# Designing an antibody Fv against ferrous iron transport protein A

Target, ferrous iron transport protein A from Corynebacterium: MIAILAEMEKGQRGRLDGIDHDNVSPECYRRFSQLGFREGCSIEITHHTAGGGVVVRVGSSRYALDAHTARAMRLQV

Starting Fv, numbered sequentially along each chain: VH: EVQLVESGGGLVQPGGSLRLSCAASGFTDLMSYIHWVRQAPGKGLEWVAYIYLLLYPTSYADSVKGRFTISADTSKNTAYLQMNSLRAEDTAVYYCARENIDTDDDEFNDYWGQGTLVTVSS VL: DIQMTQSPSSLSASVGDRVTITCRASQSIRSYVAWYQQKPGKAPKLLIYSASTLQSGVPSRFSGSGSGTDFTLTISSLQPEDFATYYCQQYYETPRTFGQGTKVEIK

Predicted structure:
């Protein structure tokens, strides 16, 4: 089942299926990869933040994502 | 010490362009928004745009979509607002503001520059 | 878009008075409201976030309350340096929107 990251609940987990980000520059994709956001990577929702953002865990790291990015990420649940 | 300094304001004719800069010092965290907020003479505050420094998503107010572009160069600790097709109603003091996000709590920290004036008139 | 409606648009008060400014959101924004103070020629200064959390360095005479759609900024004992325009802002969603402002004048 495919879920949108921004709509998932605290503690839910999925594997990255795709990213529909507006910024398609090579630099943006490189930054995604450097942070650990690769196809099939495991992503866990830690909690939601103001403005529709979300804090996630990817590997051993935690990242705060804005609402636009959180709406752009699809996860296989 | 955290500081934000706007520059690039000035007088421009309708239809013209300007590029504003927001130079930051003392910031190292990329989990941050840079916002532009404007204030027309004698009027209230109006949010214009943001860029989020981690992955560079952007968002714009309807009044500026298609005309303004926000960008950032994190190596220079600087954000930009490219303003095209300027109109008289774009006349305002333009502030940049930085909003830092803490992954452990919901603290709301922001920092504002002192603004730069843009005047669009014939 | 979420509209923020402030009341009153202006007020006059004496030093020592209790001042109350209200802000109503056009839809529920939970507690994602900030209050700013702005003096002429200066950038806005954050006073309160999350409806009731006082920003570091802000005098304790400032307080905020509310949730959902109705929010209040209170100055318990107005001081001469509190002459300013006050804005509420929602940061529940984009576009981030401000109230139209409340000008506080002494006397």
């Amino acid at each position: 089942m495919i879920a949108i990251l921004a709509e998932m609940e605290k503690g839910q987990r999925g594997r990255l299926d795709g990213i529909d980000h507006d910024n398609v520059s090579p630099e943006c994709y490189r930054r995604f990869s450097q942070l650990g956001f690769r196809e099939g990577c495991s992503i866990e929702i830690t909690h939601h933040t103001a403005g529709g953002g979300v804090v996630v865990r990817v590997g051993s790291s935690r990242y705060a994502l804005d609402a636009h990015t959180a709406r752009a990420m699809r996860l296989q649940v | 010490e955290v500081q934000l300094v706007e520059s690039g304001g000035g007088l421009v004719q309708p239809g013209g362009s300007l590029r504003l800069s927001c130079a930051a010092s003392g910031f190292t965290d990329l989990m941050s928004y840079i916002h532009w907020v404007r204030q027309a003479p004698g009027k209230g505050l109006e949010w214009v745009a943001y860029i989020y420094l981690l992955l560079y998503p952007t968002s714009y107010a309807d009044s500026v979509k298609g005309r303004f572009t926000i960008s950032a160069d994190t190596s220079k600790n600087t954000a930009y607002l490219q303003m095209n097709s300027l109109r008289a109603e774009d006349t305002a003091v333009y502030y940049c503001a930085r909003e830092n996000i803490d992954t452990d709590d919901d603290e709301f920290n922001d920092y504002w520059g002192q603004g730069t004036l843009v005047t669009v008139s014939s | 878009d979420i509209q923020m409606t402030q009341s009153p648009s202006s007020l006059s008060a004496s030093v020592g008075d209790r001042v109350t400014i209200t802000c109503r959101a056009s839809q529920s924004i939970r507690s994602y409201v900030a209050w700013y103070q702005q003096k002429p020629g200066k950038a806005p200064k954050l006073l309160i976030y999350s409806a009731s959390t006082l920003q570091s360095g802000v005098p304790s005479r400032f307080s905020g309350s509310g949730s959902g759609t109705d929010f209040t900024l209170t100055i318990s004992s107005l001081q001469p340096e509190d002459f300013a325009t006050y804005y509420c802002q929602q940061y529940y969603e984009t576009p981030r929107t401000f109230g139209q402002g409340t000008k506080v004048e002494i006397k």

All structures and effects on binding were computed, not measured.

## Candidate 1: VH Y52P + VL Y91F

VH Y52 in CDR-H2 lay against target A64, L65 and D66, hydrogen-bonding to the A64 backbone. VL Y91 in CDR-L3 touched target A50 and made a backbone hydrogen bond with G51. Replacing both was predicted to be strongly deleterious, and no reliable pose emerged. Proline may have removed a needed ring and distorted the loop.

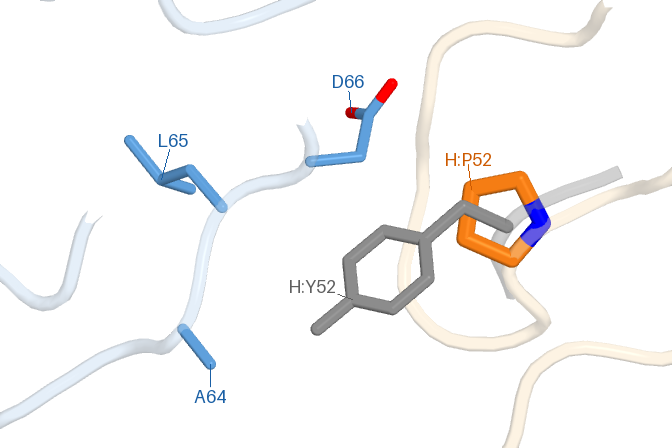
VH Y52P overlaid near target A64, L65 and D66, with the old side chain gray, the new one orange and the target blue. The close-ups each come from a single predicted structure, whose polar contacts are dashed; the text follows the consensus of the predictions, so the two can differ.

## Candidate 2: VH Y33N + L55V + Y56F

VH Y33 in CDR-H1 contacted target D66. In CDR-H2, L55 met the target helix at R31, F32 and L35, while Y56 hydrogen-bonded to R31. The combination was computed to be highly unfavorable, leaving the pose uncertain. Two shorter side chains and a missing hydroxyl plausibly loosened these contacts.

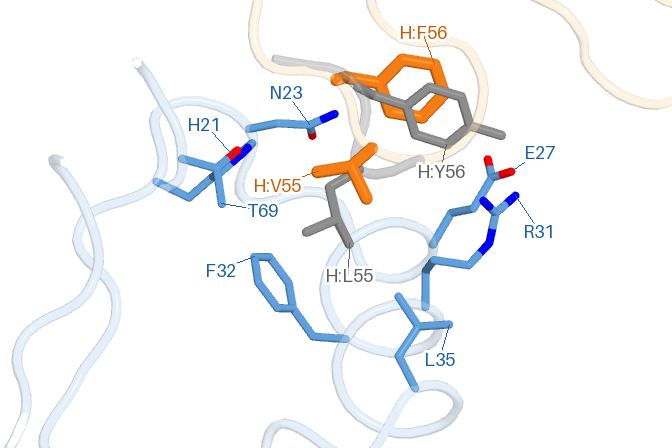
VH L55V + Y56F overlaid near target R31, F32 and L35.

## Candidate 3: VH M31Y + D106Q

VH M31 in CDR-H1 rested on target Y63 and A64, and D106 in CDR-H3 grazed target T49. This pair was predicted to be severely deleterious. No dependable complex formed, perhaps because a rigid ring fitted less readily than flexible methionine.

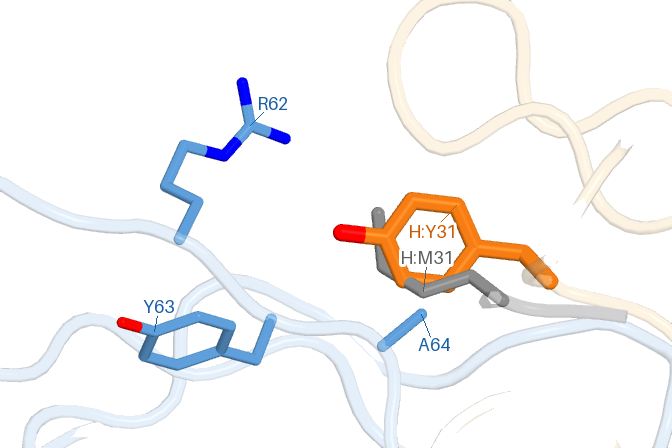
VH M31Y beside target R62, Y63 and A64.

## Candidate 4: VH L30R + Y52R + Y56W

VH L30 brushed target R31, Y52 covered target A64 through D66, and Y56 leaned on and hydrogen-bonded to R31. The replacements were computed to be very unfavorable and gave no trustworthy pose. Arginine at VH 30 may have repelled target R31, while at VH 52 it brought charge to a partly nonpolar patch.

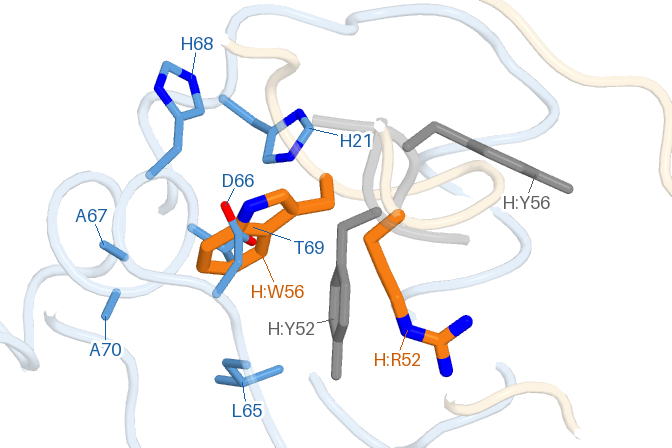
VH Y52R + Y56W overlaid near target H21 and L65 through A70.

## Candidate 5: VH Y52W + VL Y32H

VH Y52 spanned target A64 through D66, and VL Y32 in CDR-L1 touched target A50. The predicted effect was strongly deleterious, with no settled binding mode. Tryptophan remained aromatic but may have been too large, although the histidine could also have contributed.

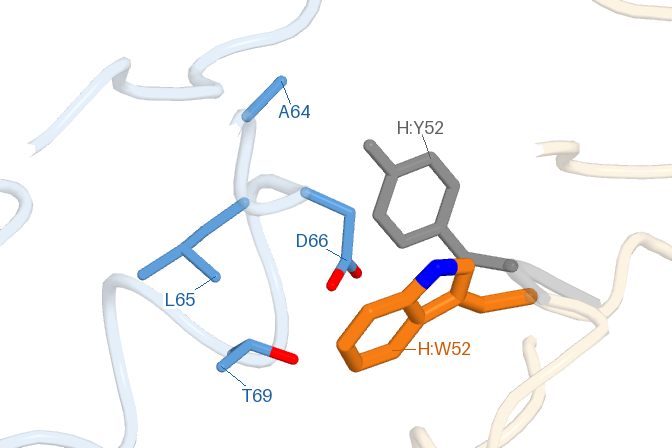
VH Y52W overlaid near target A64, L65, D66 and T69.

## Candidate 6: VH Y52G + L55M + T58G

Within CDR-H2, Y52 contacted target A64 through D66, L55 met the target's R31 helix, and T58 skimmed target H68. This candidate was computed to be highly unfavorable and could not be placed reliably. Two glycines probably cost both contact surface and loop rigidity.

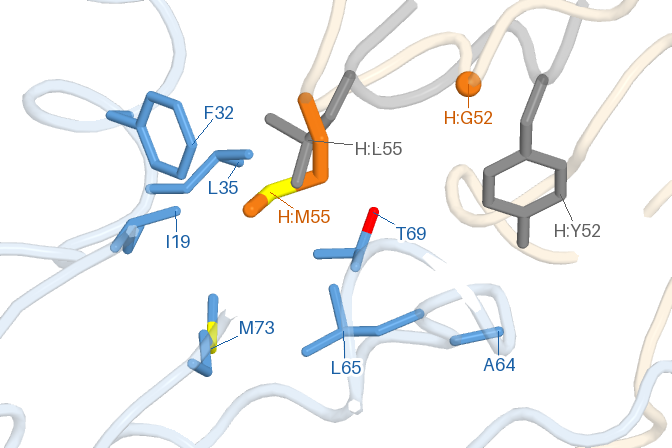
VH Y52G + L55M near target F32, L35, A64 and L65.

## Candidate 7: VH L54K + I101M

VH L54 touched target L35 and hydrogen-bonded to R31 through its backbone, while I101 in CDR-H3 sat against target A64. Together, the replacements were predicted to be severely deleterious. The pose was unresolved, but lysine seemed a poor match for a hydrophobic spot near a positive arginine.

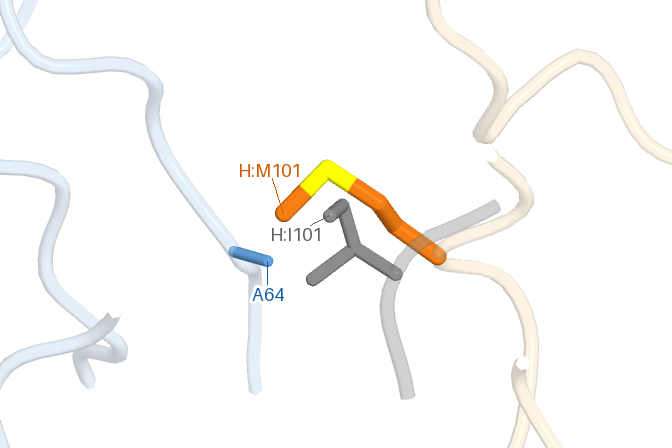
VH I101M overlaid beside target A64.

## Candidate 8: VH Y52A + P57I + VL Y91W

VH Y52 lay over target A64 through D66, VH P57 touched target H21, D66 and H68, and VL Y91 met target A50 and G51. The trio was computed to be very unfavorable, without a credible pose. Losing the ring and proline's constraint may have unsettled CDR-H2.

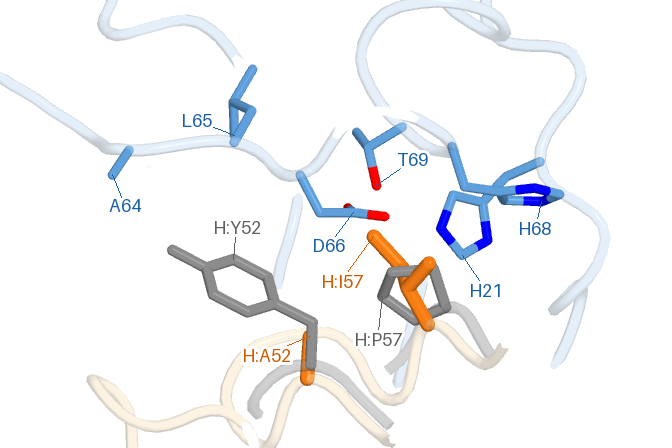
VH Y52A + P57I overlaid near target H21, A64 through D66, and H68.

## Candidate 9: VH Y52F + L54F + T103L

VH Y52 hydrogen-bonded to the target A64 backbone, and L54 touched target L35. In CDR-H3, T103 contacted target V55 and made a backbone hydrogen bond to R62. The set was predicted to be beneficial and became the parent sequence.

VH F52 lost the hydrogen bond but still covered target A64 through D66, suggesting that the ring mattered more than its hydroxyl. VH F54 gave up a backbone bond to target R31 but reached L35, Y63 and L65. VH L103 kept threonine's contacts and added target A64. Broader hydrophobic coverage probably helped, though no replacement was tested alone.

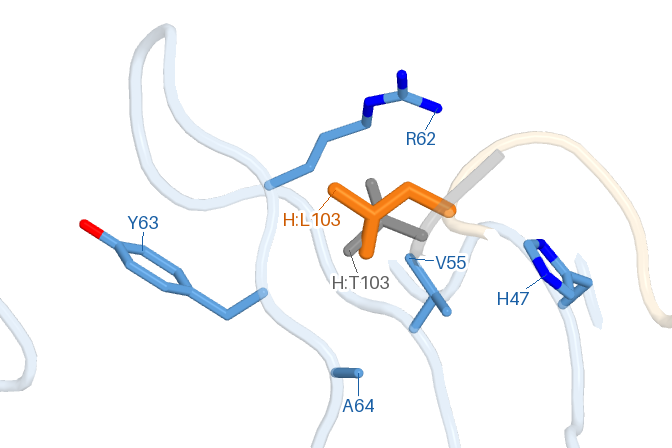
VH T103L among target H47, V55, R62, Y63 and A64.

## Candidate 10: VH F54W + D104S + VL Y91W

VH F54 contacted target L35, Y63 and L65, VH D104 formed a salt bridge with target R62, and VL Y91 adjoined target A50 and G51. Against the new parent sequence, the changes were computed to be strongly unfavorable.

VH S104 lost the salt bridge, and W54 traded target L65 for F32. VL W91 moved its backbone bond to target G52, while VL T94 lost its bonds to G51. The missing charge pair and the bulkier rings were all plausible causes.

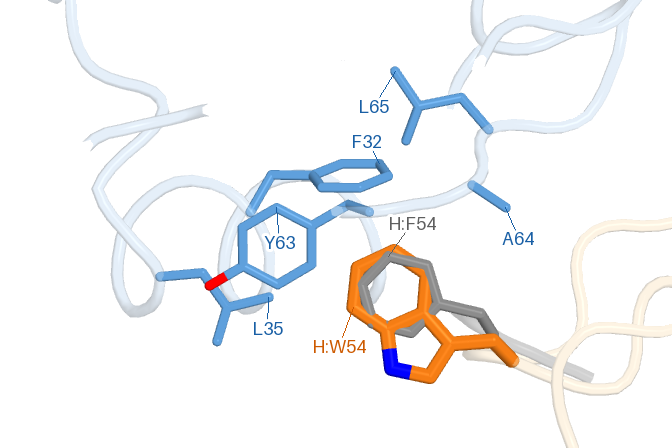
VH F54W among target F32, L35, Y63, A64 and L65.

## Candidate 11: VH I101V + D102S

VH I101 touched target T49 and A64, and the D102 backbone hydrogen-bonded to target H47. This pair was computed to be favorable and was carried forward. Both new residues kept the same partners, so the contacts did not explain the gain. Smaller side chains or less charge may have suited the acidic CDR-H3.

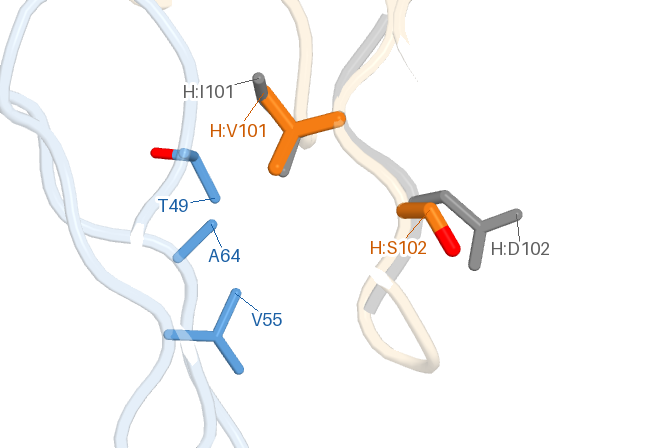
VH I101V + D102S near target T49, V55 and A64.

## Candidate 12: VH Y50H + VL Y92D

VH Y50 in CDR-H2 pressed against and hydrogen-bonded to target D66, while VL Y92 shared a backbone bond with target G52. Exchanging them was predicted to be highly deleterious. VH H50 held no stable contact, VL D92 only grazed target G51 and G52, and VL T94 and R96 lost contacts with that loop. Histidine was probably too short to replace tyrosine's bond to D66.

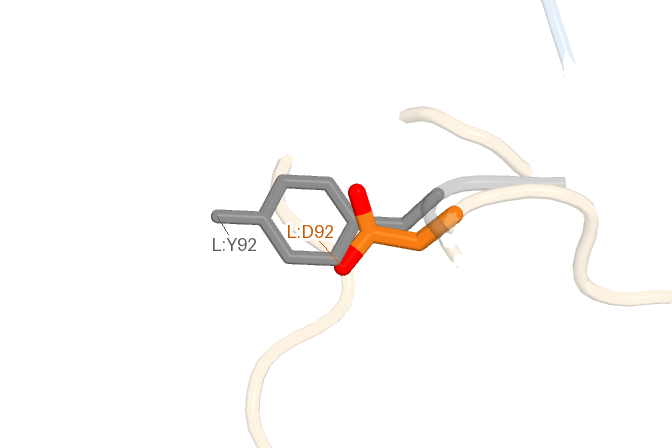
VL Y92D, with no target residue near enough to be drawn.

## Candidate 13: VH Y50W + F52V + D105P

VH Y50 hydrogen-bonded to target D66, F52 covered target A64 through D66, and the D105 backbone bonded to target H47. The result was computed to be very unfavorable, with no convincing pose. Losing the hydroxyl, the phenyl ring or a backbone NH could each have mattered.

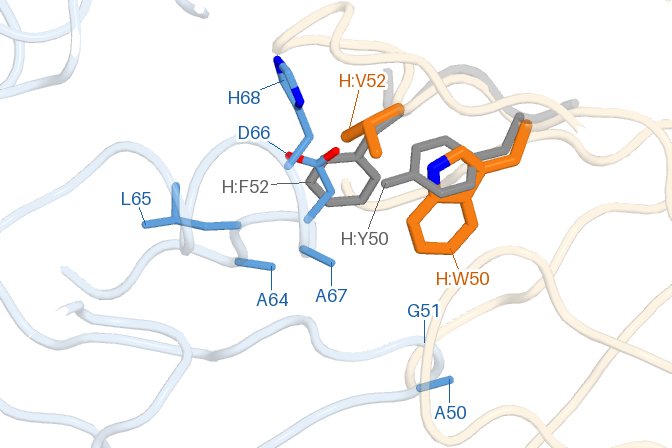
VH Y50W + F52V overlaid near target A50, G51 and A64 through H68.

## Candidate 14: VH D105Q + VL T94D

VH D105 bonded to target H47 through its backbone, and VL T94 made backbone and side-chain hydrogen bonds to target G51. The pair was predicted to be neutral, and the parent sequence stayed. VH Q105 kept its bond, which needed no particular side chain. VL D94 merely touched G51, suggesting that threonine's bonds were dispensable.

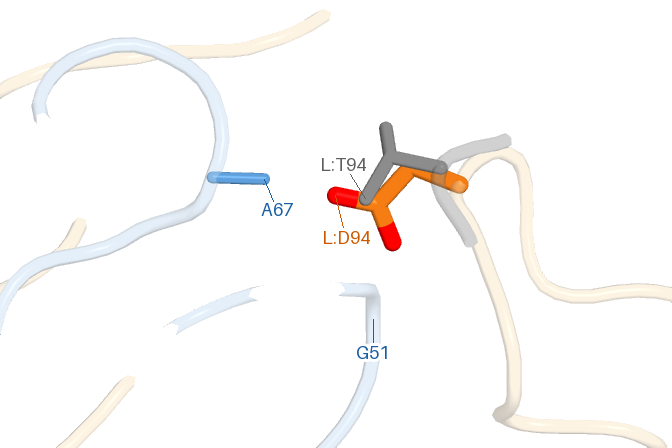
VL T94D near target G51 and A67.

## Candidate 15: VH F108M + VL Y91L

VH F108 in CDR-H3 and VL Y91 both touched target A50, and Y91 also made a backbone bond with G51. Replacing both rings was predicted to be beneficial, and the changes were kept.

VH M108 retained target A50, while VL L91 lay against G51. VL Y92 and T94 lost backbone bonds to the loop, but VH Y33 gained a hydrogen bond to target A67, and VH L55 and Y56 gained contacts with R31. Slimmer side chains may have let the Fv settle differently.

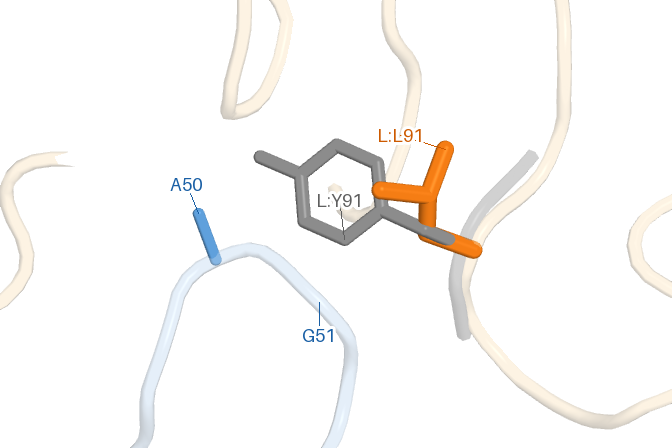
VL Y91L beside target A50 and G51, with the earlier binder overlaid on this candidate's pose.

## What the target wants from a binder

Candidate 15 was best overall, carrying VH Y52F + L54F + I101V + D102S + T103L + F108M + VL Y91L. Its modelled interface was confident, and it was computed to be far more favorable than the starting Fv.

Final sequence: VH: EVQLVESGGGLVQPGGSLRLSCAASGFTDLMSYIHWVRQAPGKGLEWVAYIFLFLYPTSYADSVKGRFTISADTSKNTAYLQMNSLRAEDTAVYYCARENVSLDDDEMNDYWGQGTLVTVSS VL: DIQMTQSPSSLSASVGDRVTITCRASQSIRSYVAWYQQKPGKAPKLLIYSASTLQSGVPSRFSGSGSGTDFTLTISSLQPEDFATYYCQQLYETPRTFGQGTKVEIK

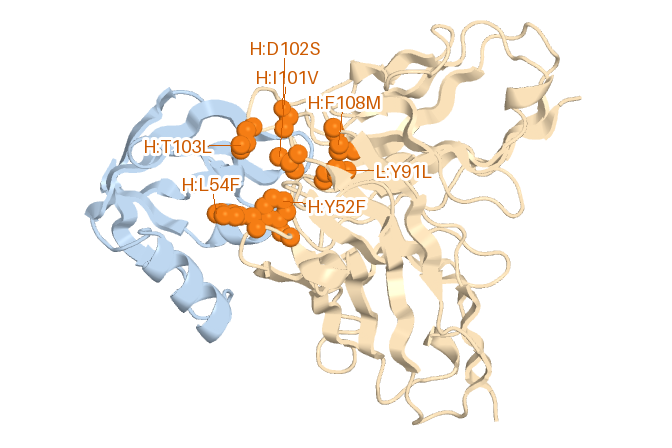
The final complex, with the target pale blue, the Fv pale orange and the replaced side chains as orange spheres.

The predictions favored hydrophobic coverage of target L35, V55 and Y63 through L65, using phenylalanine at VH 52 and 54 and leucine at VH 103. Polar anchors bordered this patch, with the VH Y50 hydroxyl on target D66 and the VH D104 carboxylate on R62. VH L55 and Y56 held target R31, and the CDR-H3 backbone engaged H47. Around target T49 through G51, modest nonpolar side chains were preferred: VH V101, VH M108 and VL L91.

Candidates fared poorly when they lost either anchor, put lysine at VH 54, introduced tryptophan, or gave VH 52 anything other than tyrosine or phenylalanine. Because every candidate combined replacements, these preferences remain inferences.